Q: What is the target, and how does the starting design sit on it?

A: The target is a LIM zinc-binding domain-containing protein from Bilateria, possibly just one domain of it. The binder is a nanobody, numbered sequentially along its chain. All structures and binding outcomes here are predictions from modeled interfaces, not measurements.

Target: IPSVHPSSYPPGVMMVHCAGCERPILDRFLLNVLDRAWHIKCVQCCECKCNLTEKCFSREGKLYCKNDFFR

Starting design: QVQLQESGGGLVQAGGSLRLSCTASGRTSSLEVSGWFRQAPGKDREFVAAITSSGRTIDNAGSVKGRFTISRDNAKNTVYLQMNSLKPEDTAVYYCAAGNGTTLNDPEYYLYWGQGTQVTVSS

Predicted complex (target, then binder):
Amino acid sequence: IPSVHPSSYPPGVMMVHCAGCERPILDRFLLNVLDRAWHIKCVQCCECKCNLTEKCFSREGKLYCKNDFFR
Amino acid sequence: QVQLQESGGGLVQAGGSLRLSCTASGRTSSLEVSGWFRQAPGKDREFVAAITSSGRTIDNAGSVKGRFTISRDNAKNTVYLQMNSLKPEDTAVYYCAAGNGTTLNDPEYYLYWGQGTQVTVSS
Repeated sequence: IPSVHPSSYPPGVMMVHCAGCERPILDRFLLNVLDRAWHIKCVQCCECKCNLTEKCFSREGKLYCKNDFFR
Repeated sequence: QVQLQESGGGLVQAGGSLRLSCTASGRTSSLEVSGWFRQAPGKDREFVAAITSSGRTIDNAGSVKGRFTISRDNAKNTVYLQMNSLKPEDTAVYYCAAGNGTTLNDPEYYLYWGQGTQVTVSS
């Protein structure tokens, strides 16, 4: 479920970086996966690039669909 | 390649407390979630609590209502479940689980399971 994210940062506040692409998240909405923030578009299986729901697998900072995680 | 061993179960009177431990061995460095589930006779396995590698915790507020606290000691590869204000309804086999799934309350998203430890709460 997407969360509302500030469109700008107050002075002195660290920018939130996407756990997937490692770039700042400036979008209005983001996803939290295992306590890390992601661009919505970046929540994809790292192998097959399919879009992932909140129900997926994580290993070493990457997200996987069930099929690719267990391959 | 990961083995989980629960301990600390036993018989306790209603209103009492117990602390369960789950010690992990093997290749534990890649695990991102630890959790506790329980199963009473004749019932499905029920989520109790989970903790992420970052330290965030959740519990089953509908059944435990904050009476149970999950915590972790990384130096000992051990996850704890502090159970307070125990009720006869808490009687179950408690299982430790660990994995990499993002759905913390779903047993299908846990890779490794302990053998279970019995907790019996007398009225």

In CDR1, Glu32 contacts the target's Leu34 and Ser58. In CDR2, Thr52, Ser54 and Arg56 gather around the target's Asp35. CDR3 runs along a target strand, with Asn100 and Thr102 pairing backbone to backbone with Ser58 and Cys56, respectively. Further along, Thr103 meets the target's Lys55, Tyr109 lies against Lys55 and Phe57, and Leu111 rests on the helical Phe69 and Phe70. Each round edits the best design so far, called the parent sequence.

Q: Is Thr102 to Lys expected to increase the binder's affinity?

A: No, a decrease is expected. Thr102 nestles against the target's Val33, Leu34 and Cys56, and hydrogen-bonds to the backbone of Glu54 and Cys56. With lysine, no reliable pose emerges. A long, charged chain probably cannot replace a short hydroxyl-bearing one here, and threonine stays.

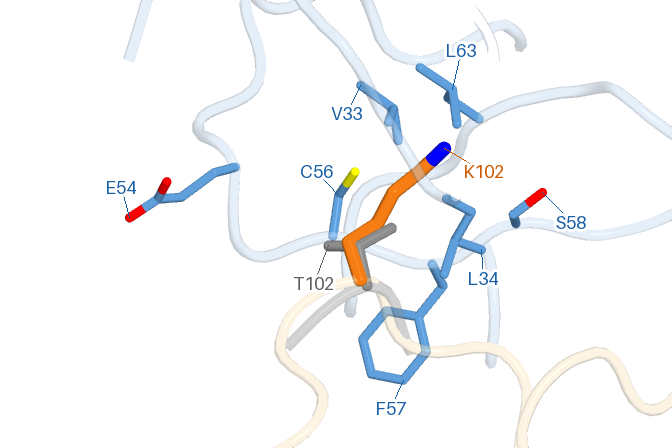
Thr102 to Lys, overlaid on the parent's pose near target Val33, Leu34 and Cys56, with the old side chain gray, the new one orange and target residues blue. These views use one predicted model apiece and draw its polar contacts as dashes; some don't hold up in repeat predictions, and the text doesn't count them.

Q: How does Ser54 to Thr, in CDR2, change binding?

A: It is predicted to boost binding. Threonine keeps serine's hydrogen bond to the target's Asp35, and the binder's Thr57 now bonds to that aspartate too, while Arg56 loses its salt bridge. The added methyl may settle the loop so that its hydroxyls meet the carboxylate better. Thr54 joins the parent sequence.

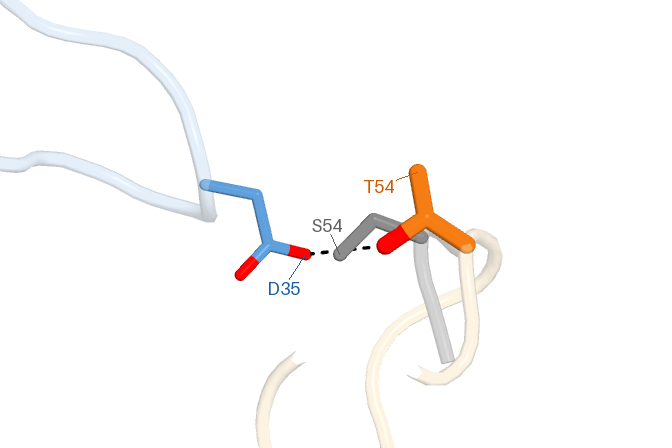
Ser54 to Thr beside target Asp35.

Q: Are Thr102 to Ile and Leu104 to Arg together likely to strengthen binding?

A: No, they probably weaken it greatly. Isoleucine lacks the hydroxyl that Thr102 offers the backbone of the target's Cys56, and arginine brings a charge where Leu104 only grazes the target's Leu34. The pair yields no dependable pose. Either edit could be responsible, and neither is kept.

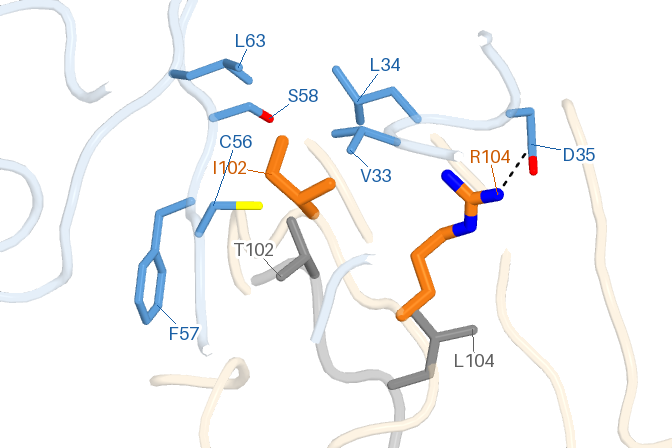
Thr102 to Ile and Leu104 to Arg, with target Val33, Leu34, Asp35 and Cys56.

Q: How does Thr102 to Trp change affinity?

A: It probably lowers it sharply. Threonine's close fit against the target's Val33, Leu34 and Cys56 gives way to an uncertain placement of the binder. The large indole ring plausibly crowds a spot where the backbones must approach each other, so the edit is dropped.

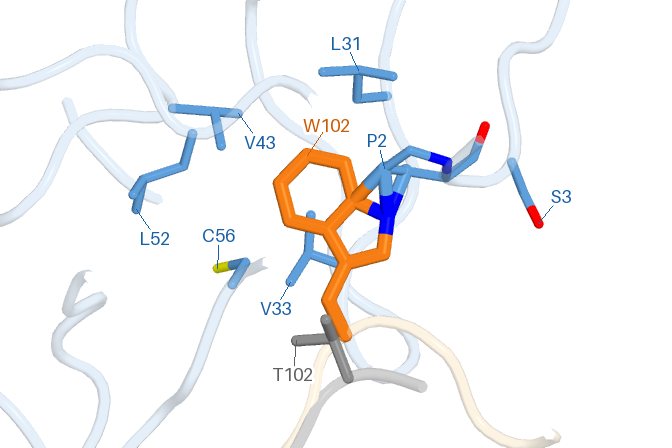
Thr102 to Trp, with target Leu31, Val33, Leu52 and Cys56.

Q: How does a variant with Gly101 to Leu and Tyr109 to Trp fare against the parent sequence?

A: It is predicted to fare far worse. Gly101 lightly brushes the target's Leu34, Cys56 and Phe57, while Tyr109 leans on Lys55 and Phe57. With both enlarged, no trustworthy pose remains. Leucine may obstruct the backbone pairing on either side of it, or tryptophan may be too bulky, but this round cannot separate them. Both are discarded.

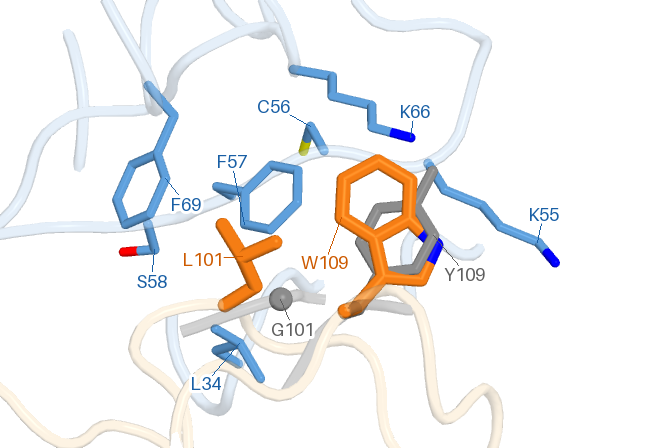
Gly101 to Leu and Tyr109 to Trp, overlaid on the parent's pose near target Leu34, Lys55, Cys56 and Phe57.

Q: Does the binder's Arg56 to Asn leave affinity increased, decreased or unchanged?

A: About unchanged, by prediction. Arginine rests against the target's Asp35, and asparagine does the same. The salt bridge has already gone with the arrival of Thr54, which may explain why the positive charge is dispensable. With no clear gain, Arg56 stays.

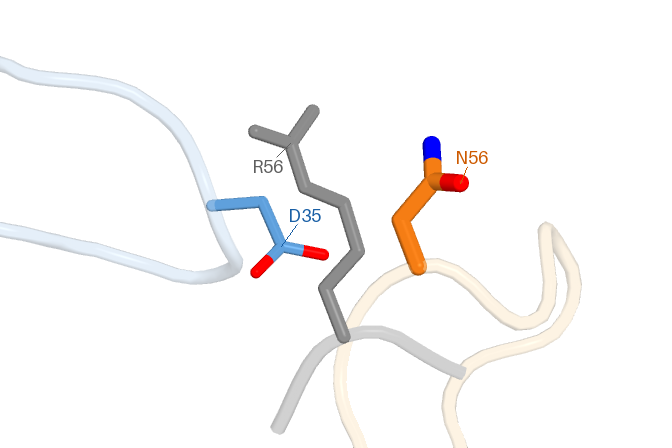
Arg56 to Asn beside target Asp35.

Q: Is Thr102 to Ser expected to increase affinity?

A: No, a decrease is expected. Serine preserves the hydrogen bonding to the target's Cys56 and also reaches the backbone of Glu54, while the binder's Thr54 gains contact with Asp35. Without threonine's methyl, however, the packing against the target's Val33 and Leu34 disappears. That loss seems to outweigh the gains in this setting, and the parent sequence stands.

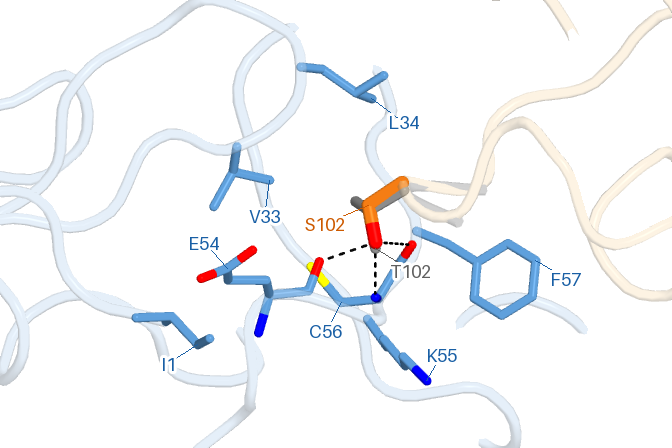
Thr102 to Ser, with target Val33, Leu34, Glu54 and Cys56.

Q: What does Asn100 to Asp, in CDR3, do to binding?

A: It is predicted to erode binding severely. Asn100 hydrogen-bonds to the backbone of the target's Ser58 through both its main chain and its side chain, and lies against Phe69. Aspartate has nearly the same shape, yet gives no convincing pose. It cannot donate a side-chain hydrogen bond, and its charge is probably costly beside an aromatic ring. Asparagine stays.

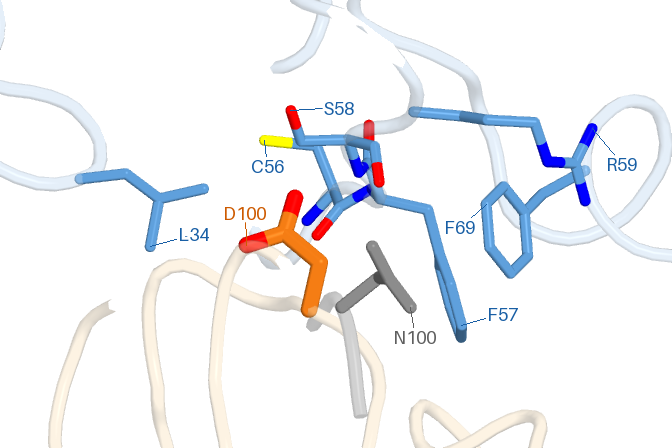
Asn100 to Asp, with target Phe57, Ser58, Arg59 and Phe69.

Q: Is Tyr109 to Ser likely to strengthen binding?

A: Yes, likely. Tyrosine covers the target's Lys55 and Phe57, whereas serine only skims Phe57. The binder's Glu108 now forms a salt bridge with Lys55, and Asp106 moves against that lysine as Thr103 loses its packing there. Removing the ring appears to let the acidic part of CDR3 reach the positive charge. Ser109 is carried forward.

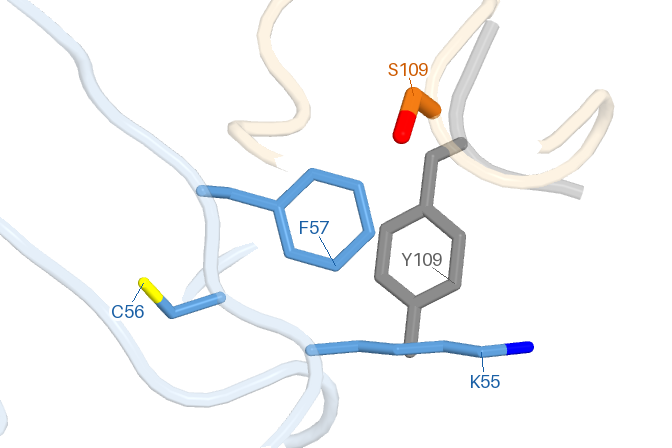
Tyr109 to Ser, with target Lys55, Cys56 and Phe57.

Q: How does Leu104 to Ile change affinity?

A: It probably lowers it. Both side chains make only glancing contact with the target's Leu34, so the contacts do not explain the drop. Isoleucine branches closer to the backbone and might disturb the shape of CDR3. Leucine is retained.

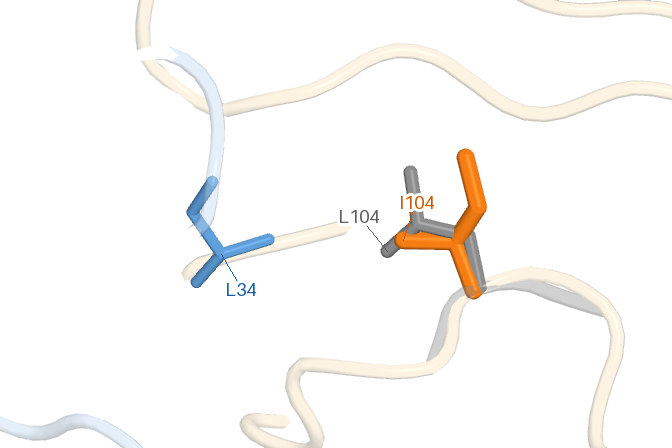
Leu104 to Ile near target Leu34.

Q: How does the Ser109 to Phe variant compare with the parent sequence?

A: It is expected to fare worse. Phenylalanine restores ring packing on the target's Lys55 and Phe57, but the binder's Asp106 loses its contact with Lys55, and Glu108 loses its salt bridge. This supports the idea that a ring here displaces more useful interactions. Ser109 stays.

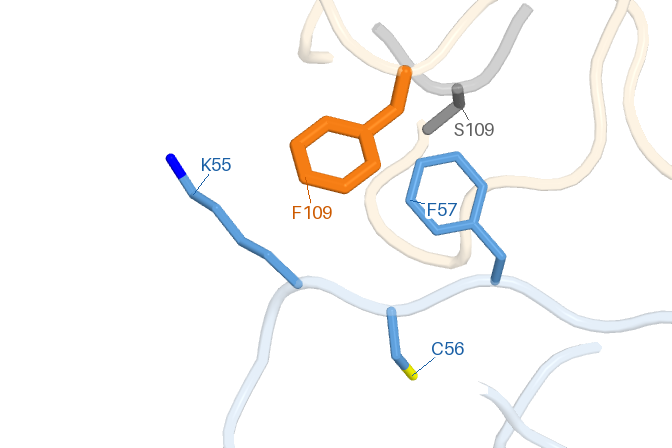
Ser109 to Phe, with target Lys55, Cys56 and Phe57.

Q: With Ile58 to Thr and Thr102 to Ser together, is binding increased, decreased or unchanged?

A: Increased, according to the prediction. The binder's position 58, in CDR2, has no lasting target contact before or after. Ser102 keeps its hydrogen bonds and packing with the target's Cys56 but gives up Val33, Leu34 and Phe57, and the binder's Asp106 no longer packs against Lys55. These contacts do not account for the gain. Serine alone is unfavorable in the earlier parent with Tyr109, so the difference could come from Thr58, the reshaped CDR3, or both. Both edits enter the parent sequence.

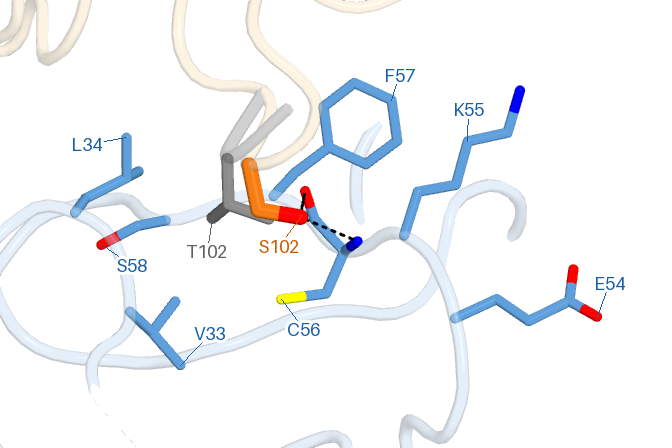
Thr102 to Ser, with target Val33, Leu34, Cys56 and Phe57.

Q: Is Ser102 to Gly expected to increase affinity?

A: No, a large decrease is expected. Glycine removes the hydroxyl that bonds to the backbone of the target's Cys56 and makes the loop more flexible, and no well-defined pose is found. Smallness alone apparently does not suffice here, so serine stays.

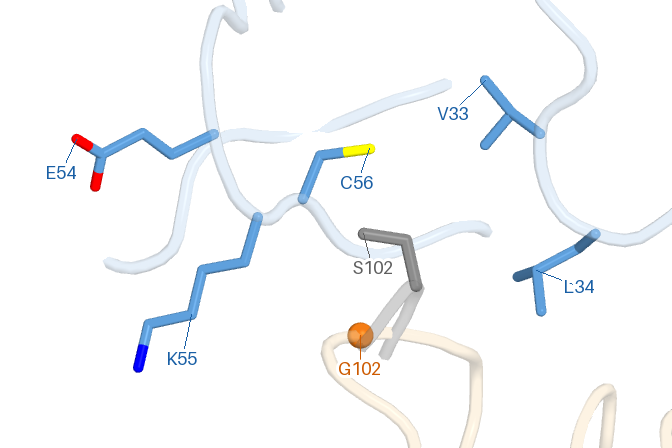
Ser102 to Gly, overlaid on the parent's pose near target Glu54, Lys55 and Cys56.

Q: How does Thr103 to Asn affect binding?

A: It is predicted to leave binding much as it is. Threonine hardly reaches the target's Lys55, while asparagine settles against it. Extra contact with this flexible side chain seems to add little, and the edit is not adopted.

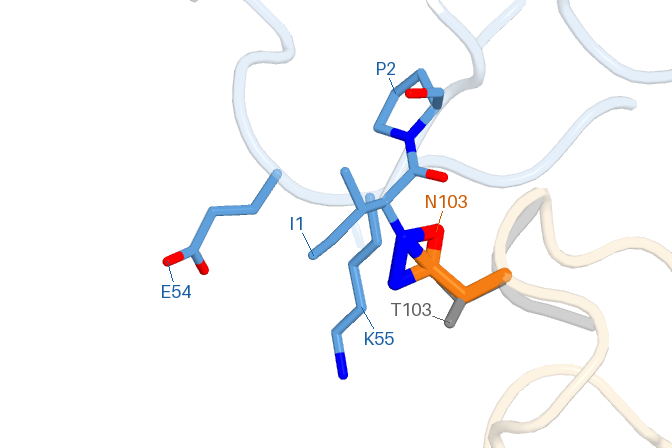
Thr103 to Asn near target Glu54 and Lys55.

Q: Are the binder's Thr54 to Tyr and Glu108 to Tyr likely to strengthen binding as a pair?

A: No, they probably weaken it a great deal. In this parent, Thr54 hydrogen-bonds to the target's Asp35, and Glu108 forms salt bridges with Lys55 and Lys66. With the tyrosines, the binder has no credible pose. One edit puts a bulky ring in the cluster around Asp35 and the other removes a complementary charge, so the loss cannot be assigned to either. Neither is kept.

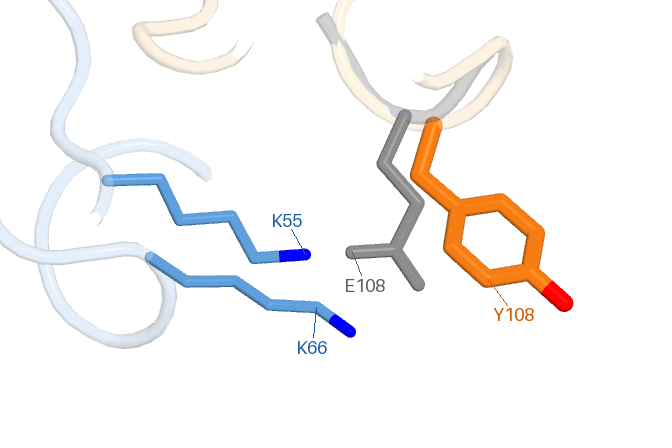
Glu108 to Tyr, overlaid on the parent's pose near target Lys55 and Lys66.

Q: How does Glu32 to Gln, in CDR1, change affinity?

A: It probably lowers it substantially. Glu32 lies against the target's Leu34 and Ser58, hydrogen-bonds to Ser58 and, in this parent, forms a salt bridge with Arg36. Glutamine keeps the other contacts and adds a bond to the Ser58 backbone, but the salt bridge vanishes and the pose shifts. Since the side chains are so alike in shape, the charge is probably what matters. Glutamate stays.

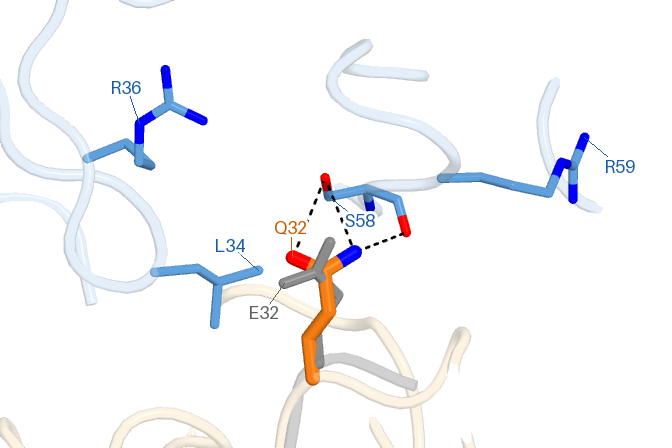
Glu32 to Gln, with target Leu34, Arg36, Ser58 and Arg59.

Q: How does the Asp106 to Ser variant fare against the parent sequence?

A: Far worse, by prediction. Asp106 forms a salt bridge with the target's Lys55 in this parent, and with neutral serine the binder's placement becomes unreliable. The lysine seems to need this acidic partner even with Glu108 nearby, though aspartate may also help shape the loop. The edit is dropped.

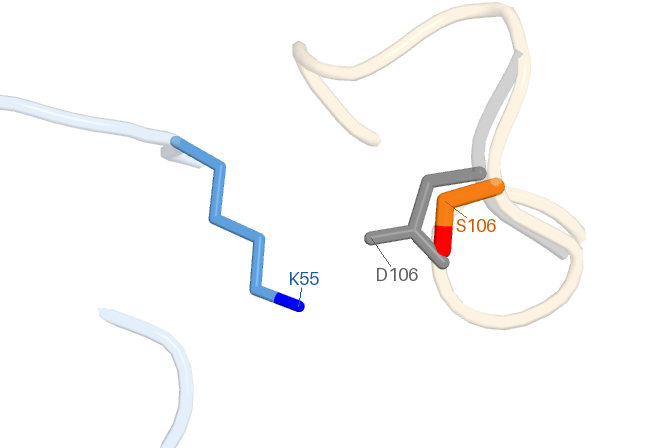
Asp106 to Ser, overlaid on the parent's pose near target Lys55.

Q: Which design is best overall?

A: The one carrying Ser54 to Thr, Ile58 to Thr, Thr102 to Ser and Tyr109 to Ser. It is predicted to bind far better than the starting design, with a confidently modeled interface.

Final design: QVQLQESGGGLVQAGGSLRLSCTASGRTSSLEVSGWFRQAPGKDREFVAAITSTGRTTDNAGSVKGRFTISRDNAKNTVYLQMNSLKPEDTAVYYCAAGNGSTLNDPESYLYWGQGTQVTVSS

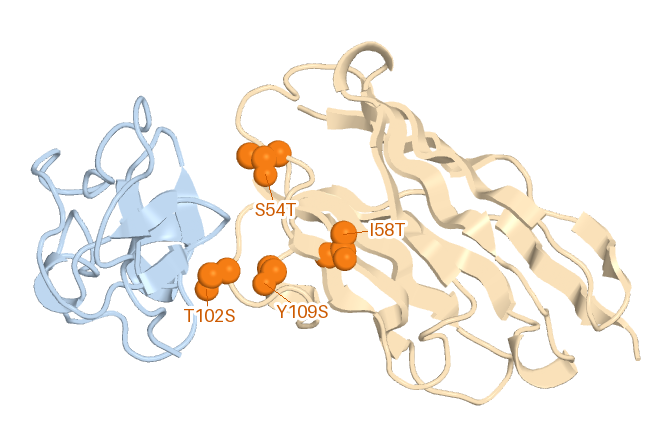
The final complex, with the target pale blue, the binder pale orange and side chains that differ from the start as orange spheres.

Q: What does this target want from a binder?

A: The predictions favor a CDR3 that pairs with the target's backbone at Cys56 and Ser58, using a neutral amide at binder position 100 and a small hydroxyl side chain at 102. Whether serine or threonine does better there appears to depend on the rest of the binder. They also favor acids facing the target's positive charges: Glu32 for Arg36, Asp106 for Lys55 and, less directly tested, Glu108 for Lys55 and Lys66. A small residue at 109 seems to give the CDR3 acids room.

In CDR2, the favored arrangement sets the hydroxyls of Thr52, Thr54 and Thr57 around the target's Asp35. Leu111 supplies hydrophobic contact with the target's Phe69 and Phe70, though no round tests it. Binder positions 56 and 103 each tolerate asparagine.

The predictions argue against lysine, tryptophan or glycine at 102, aspartate at 100, isoleucine at 104, an aromatic ring at 109, and removing the negative charge at 32 or 106.